Side-chain changes in a nanobody against a Prevotella PF13151 family protein

The target, a PF13151 family protein from Prevotella, or possibly one domain of it: MKLYHGTSEEFEIPNIVMCKPMTDFGKGFYLSSEIKLAKEWKKFSPNHHVLIFDIVLSDINTCKLRIKRFNKADKEWAKFIYNNRRGKCKSNRYDLVIGPIADNGIEVLFQELEHGNKTNEEWENLAKKLSSRKFSSIQYCFKTDMALKLLKYETKS

The starting binder, a nanobody (VHH): QVQLVESGGGLVQPGGSLRLSCAASGFNFIGYEMNWVRQPPGKGLEWVSAISGSGDYFYYADSVEGRFTIIRDNDKKMVYLQMTSLKTEDTAVYYCARVPPGSNGQYYPEIIPEGQGTQVTVSS

Structure prediction before any mutation:
């Protein structure tokens, strides 16, 4: 299975230390299942390209990694994204986090949530607004060097 | 058309201060987390600081915490980086950058500068 990463840098082995905190699933190296979403960032730099990695799905299922999977864009997924992006997750409990890509106006939606009471209904509404048919792709966040060993660099495009 | 224009860099001595500015246009500014990143001589991009759209949440790299302050003015669509107690290792080209909404792995070091940057040189 192929995974895609858009970047202006040239590397075959990602450096997690250089990754920003306060992202959807926390600090880590992010890959998408869809190349076209990785290409959308081309407009930000003429040097932008897509790194292509191979991963064997059976290796994910048989490895001894601490894996978090969100099978759907529900309130638990939305809470996880919110807490990570607001710096409320103090420890890394996972090697790999897999789930739907968050979409549309994340910052505006978080501001609206923060002005409310954070009820279960408000979390469910956030999850609906963060999920989109346009971005039904899955993101893979590799959070440790052990998880990065699942990746085999193939080429750039 | 999205534009980010950095300014305020210069040559300073160690222990000195500078204030960097970033003028933003062409997008819904309050809807974006804004970042400062830097590129030291001969190195890749390094994340420095971030501020939420409302300005209520802000974060710093360990190497600059306590010395740098990120500020935004949503009315003027400006981001600032107030730098104090500057060190020679702070020498870099500094860029402001926005975090795009809904991303398929376009996180750090993959925040792509959109402007020309502003040079900060700290030397005695």
């Amino acid at each position: 299975m192929k995974l895609y990463h858009g970047t202006s840098e040239e590397f075959e082995i990602p450096n997690i230390v250089m990754c920003k905190p306060m992202t959807d699933f926390g600090k880590g190296f992010y890959l998408s299942s869809e190349i076209k979403l990785a290409k959308e960032w081309k407009k930000f730099s003429p040097n932008h390209h897509v790194l292509i990695f191979d991963i064997v799905l059976s290796d994910i299922n048989t490895c001894k990694l601490r894996i978090k999977r969100f099978n759907k864009a529900d309130k638990e997924w939305a809470k996880f994204i919110y807490n990570n992006r607001r710096g409320k997750c103090k420890s890394n409990r996972y090697d790999l986090v897999i789930g739907p890509i968050a979409d549309n106006g994340i910052e505006v939606l978080f501001q609206e949530l923060e002005h409310g009471n954070k009820t279960n209904e408000e979390w469910e509404n956030l999850a609906k607004k963060l999920s989109s048919r346009k971005f039904s792709s899955i993101q893979y966040c590799f959070k440790t060097d052990m998880a990065l060993k699942l990746l085999k660099y193939e080429t750039k495009s | 058309q999205v534009q980010l224009v950095e300014s305020g860099g210069g040559l300073v001595q160690p222990g000195g201060s500078l204030r960097l500015s970033c003028a933003a246009s062409g997008f819904n500014f309050i809807g974006y987390e804004m970042n400062w990143v830097r590129q030291p001589p001969g190195k890749g991009l390094e994340w420095v600081s971030a501020i939420s759209g409302s300005g209520d949440y802000f974060y710093y790299a360990d190497s600059v915490e306590g010395r740098f302050t990120i500020i935004r003015d949503n009315d003027k669509k400006m981001v600032y980086l107030q730098m104090t107690s500057l060190k020679t290792e702070d020498t870099a080209v500094y860029y402001c950058a926005r975090v795009p909404p809904g991303s398929n792995g376009q996180y750090y070091p993959e925040i792509i500068p959109e402007g020309q940057g502003t040079q900060v040189t700290v030397s005695s």

In the starting model, binder E33 formed a salt bridge with target K20, against which binder W47 and I111 also rested. Binder Y57 and Y59 lay against target R86, while binder P100 and I112 met an aromatic patch made of target W41 and F44. Residues are numbered sequentially along each chain, without an antibody scheme. All structures and effects on binding were computed, and none has been tested by experiment.

Trial 1, the binder mutation I30L, was predicted to destabilize the complex. Binder I30 had made a backbone hydrogen bond to target Q111, but the leucine variant could not be placed reliably, so its contacts offered no explanation. The starting design was retained.

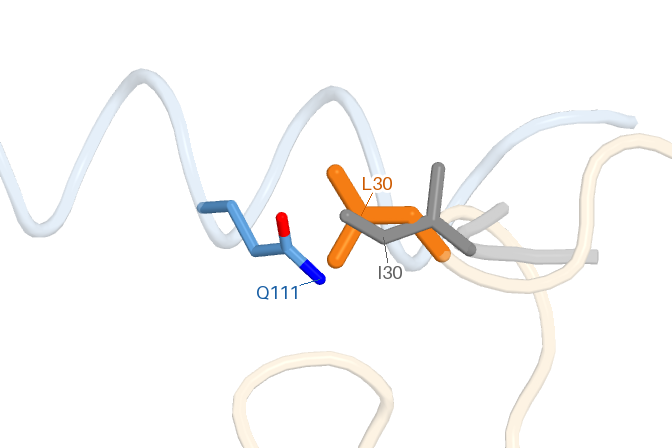
I30L near target Q111, with the old side chain in gray, the new one in orange and the target in blue. These views use one predicted model apiece and draw its polar contacts as dashes; the text counts only contacts that most of the models share.

In trial 2, G31D weakened the modelled interaction and was dropped. The glycine had only grazed target E107 and V108. An aspartate might be repelled by E107, but no dependable pose emerged to confirm this.

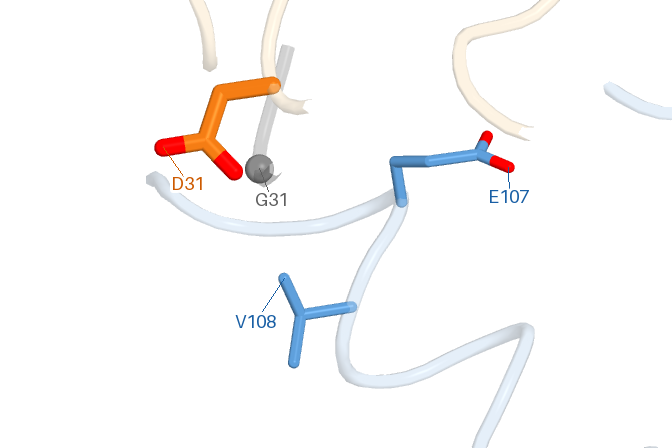
G31D beside target E107 and V108.

Trial 3 combined S103M and N104H, and predicted affinity increased. Both original residues had made only glancing contact. Binder M103 now nestled against target Y30, L31, S32, I101 and Q139, binder H104 lay on target W41, and binder Y107 reached target M18. The larger side chains probably buried more nonpolar surface, though neither can be credited alone. This became the best design so far.

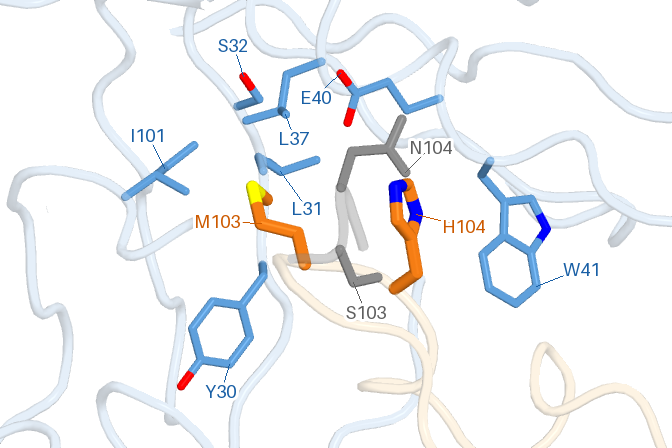
S103M and N104H among target Y30, L31, S32, W41 and I101, with the old binder laid onto the new pose.

Y59E, in trial 4, was predicted to stabilize the complex and was carried forward. The tyrosine had leaned on target M22 and R86. Glutamate kept the M22 contact and formed a salt bridge with target K90, while binder W47 gained contact with target K20. An acid plausibly suited this basic neighborhood.

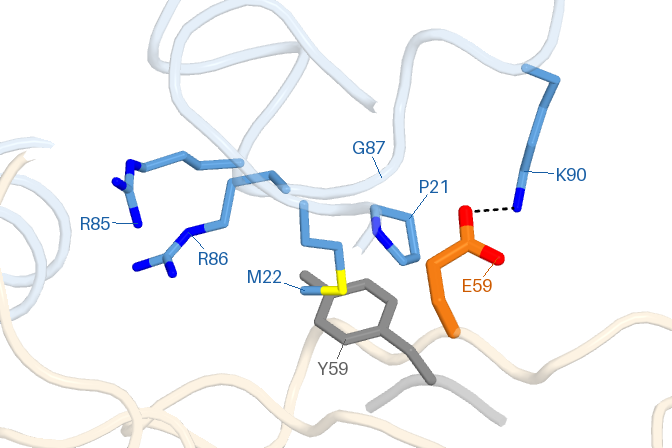
Y59E with target P21, M22, R86 and K90.

Trial 5 introduced S52D, which was predicted to be harmful and was set aside. The serine had scarcely reached target R86 and E107. Aspartate formed a salt bridge with R86 but also came close to the negative E107, and binder W47 lost target K20. These costs may have outweighed the new ion pair.

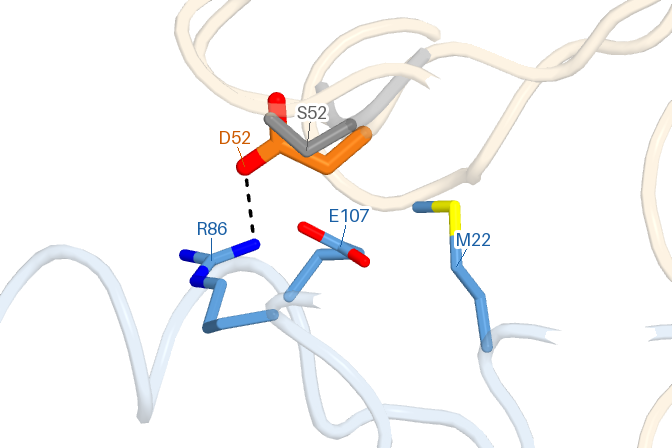
S52D near target M22, R86 and E107.

With E33D and G102D together in trial 6, the modelled interaction became much weaker. The shorter binder D33 lost the salt bridge to target K20, while D102 made one to target R85, where glycine had offered little contact. The binder shifted, losing the backbone hydrogen bonds from its I30 and G53 to target Q111 and E107. Either mutation could have been responsible, and neither was kept.

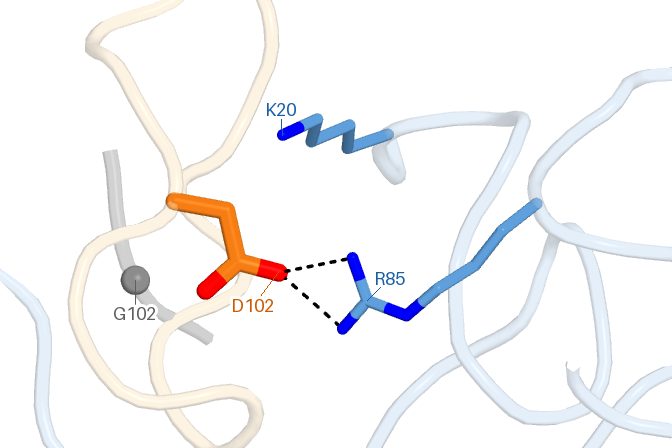
G102D with target K20 and R85, the old binder superimposed on the new pose.

Predicted affinity decreased sharply with Y57M in trial 7, and the tyrosine stayed. It had rested against target R86, K88 and E114. A flexible methionine may be a poor substitute for a flat ring there, although the variant's pose was too uncertain to tell.

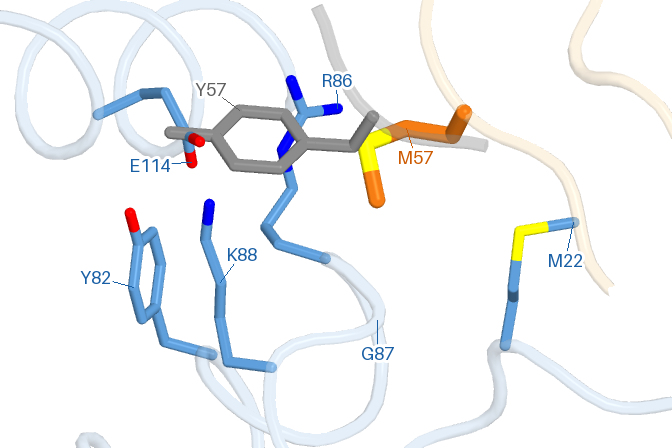
Y57M beside target R86, K88 and E114.

Trial 8, I30S, was predicted to be harmless but was not adopted. Serine preserved the hydrogen bond to target Q111, which used the binder's backbone and apparently needed no bulky side chain.

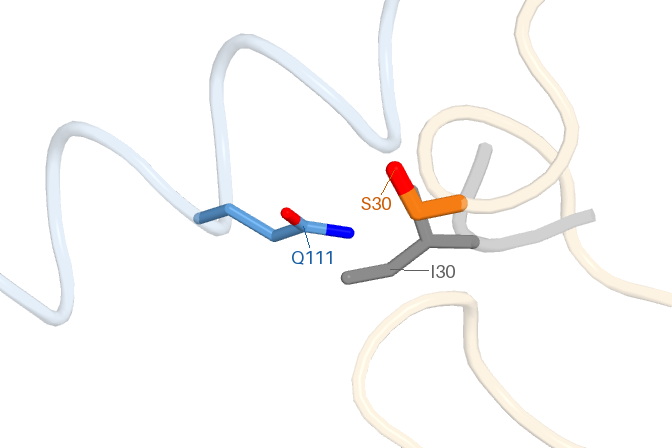
I30S next to target Q111.

Trial 9 paired S52Y with P100M and was predicted to destabilize the complex greatly. Binder Y52 reached target M22, but M100 found no stable partner, whereas the proline had sat against target F44. The backbone hydrogen bonds to target Q111 and E107 disappeared again. Added bulk at position 52 or lost rigidity at 100 could have unseated the loops, and both mutations were discarded.

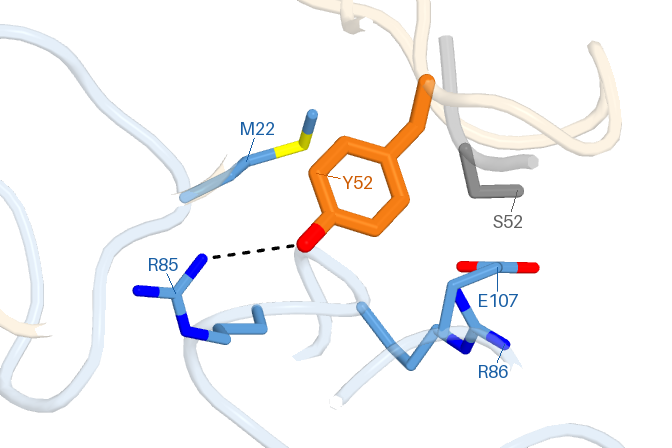
S52Y among target M22, R85, R86 and E107.

In trial 10, G31Y and E59D left predicted affinity about unchanged. Binder Y31 lay against target V108 and Q111, adding contact that glycine had lacked. Binder D59 touched target P21 and M22 but lost the salt bridge to K90. A gain and a loss may have cancelled, or both may have mattered little. The best design so far remained that of trial 4.

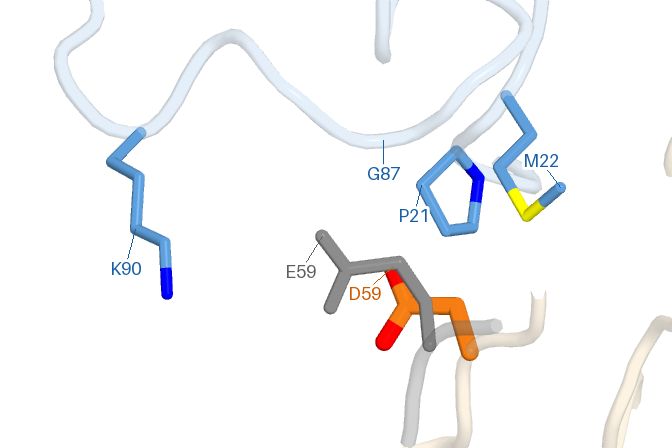
E59D with target P21, M22, G87 and K90.

Trial 11 returned to I30L, and this time the modelled interaction held steady. Leucine kept the backbone hydrogen bond to target Q111 and also packed against that residue. It was not retained, but the contrast with trial 1 suggests that a mutation's effect can depend on the rest of the binder.

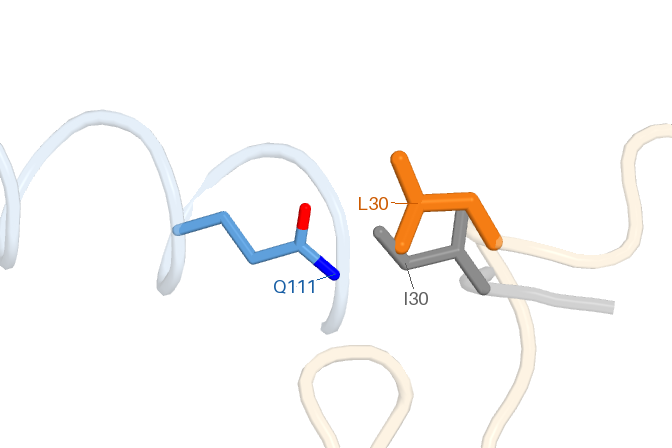
I30L alongside target Q111.

I30V, in trial 12, was predicted to be neutral and was not carried forward. The smaller valine made the same backbone hydrogen bond to target Q111 as isoleucine.

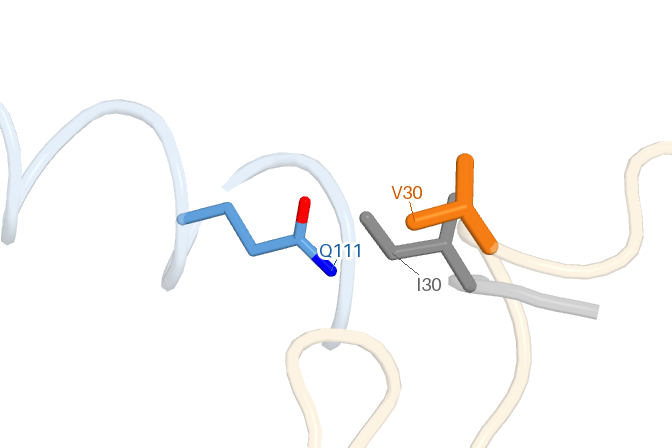
I30V near target Q111.

Trial 13 made P101W, with no appreciable change in predicted affinity. Proline had contacted target N104, and tryptophan contacted the adjacent G105 instead. The large ring seemed merely to trade one contact for another, and the proline remained.

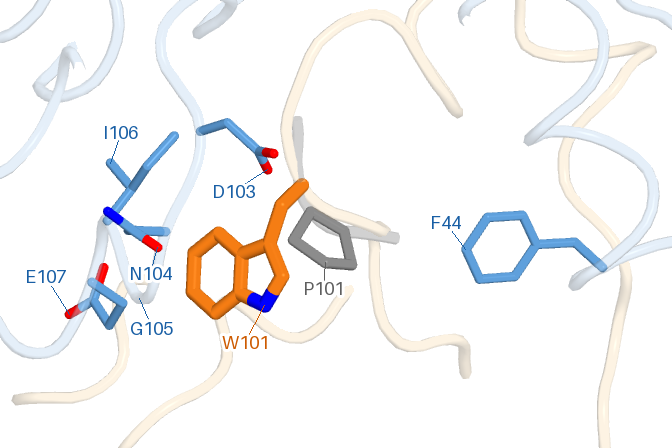
P101W with target F44, N104, G105 and E107.

In trial 14, I112P was predicted to be helpful and joined the best design so far. By this stage the isoleucine only brushed target F44, whereas proline fitted against both W41 and F44. Binder M103 also reached target F44, although binder P101, Y108 and E110 lost contacts. Proline's compact ring often stacks well on aromatic faces, which may explain the gain.

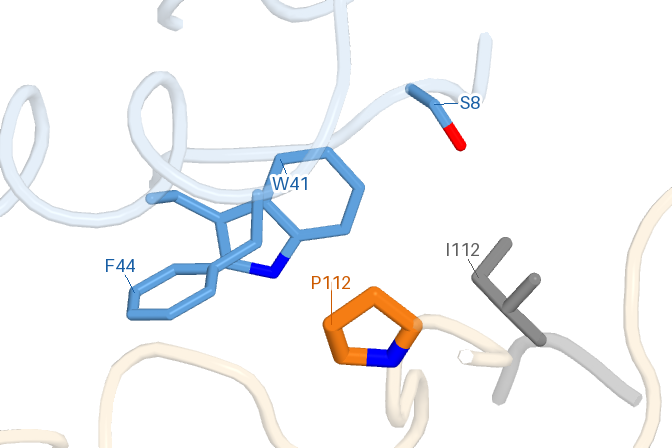
I112P beside target S8, W41 and F44.

Trial 15 combined I30T and Y57H, and the modelled interaction grew stronger, so both were kept. Threonine preserved the backbone hydrogen bond to target Q111. Histidine gave up the tyrosine's contact with target K88 but stayed against R86 and hydrogen-bonded to its backbone. Binder V99 and P100 also settled onto target W41. A smaller polar ring may have allowed a closer fit, but neither mutation was tested alone.

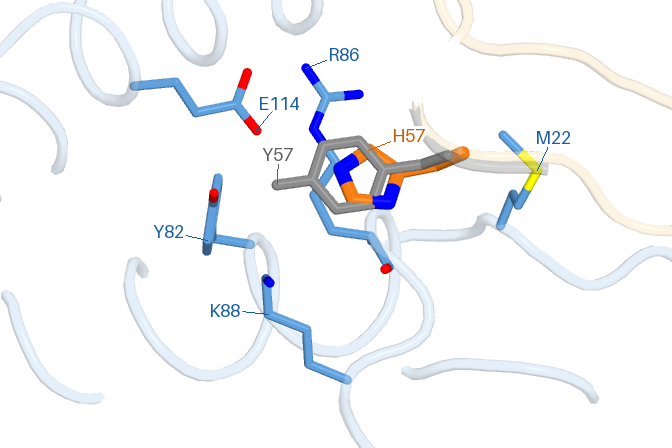
Y57H among target Y82, R86, K88 and E114.

The best design overall carried I30T, Y57H, Y59E, S103M, N104H and I112P, with a confidently modelled interface and far higher predicted affinity than the start: QVQLVESGGGLVQPGGSLRLSCAASGFNFTGYEMNWVRQPPGKGLEWVSAISGSGDHFEYADSVEGRFTIIRDNDKKMVYLQMTSLKTEDTAVYYCARVPPGMHGQYYPEIPPEGQGTQVTVSS

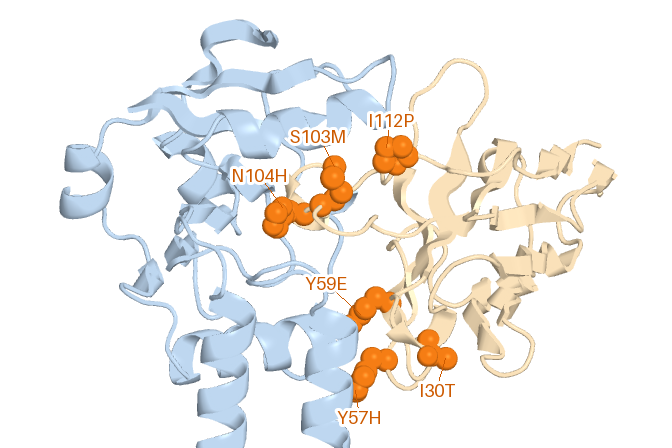
The whole final complex, with the target in pale blue, the binder in pale orange and side chains that differ from the start as orange spheres.

The predictions favored covering target W41 and F44 with nonpolar side chains, here binder V99, P100, M103 and P112. In the final model, binder Y107 occupied the surface around target Y30 and I101 where M103 had first sat, and binder Y108 spanned target G6 to S8, W41, S45 and H48. Polar side chains added hydrogen bonds, from binder H104 to target E40 and from binder Q106 to target D24, R85 and Q139.

Elsewhere, the models favored a glutamate at binder position 33 to reach target K20, a ring capable of hydrogen bonding at 57 against target R86, and an acid at 59 beside target P21 and M22, although its salt bridge was absent from the final model. Binder position 30 worked through its backbone and accepted several side chains in the later designs. The predictions argued against aspartate at binder 31 or 52, near target E107, against methionine at 57, and against the pairs E33D with G102D and S52Y with P100M, which gained new contacts while giving up established ones.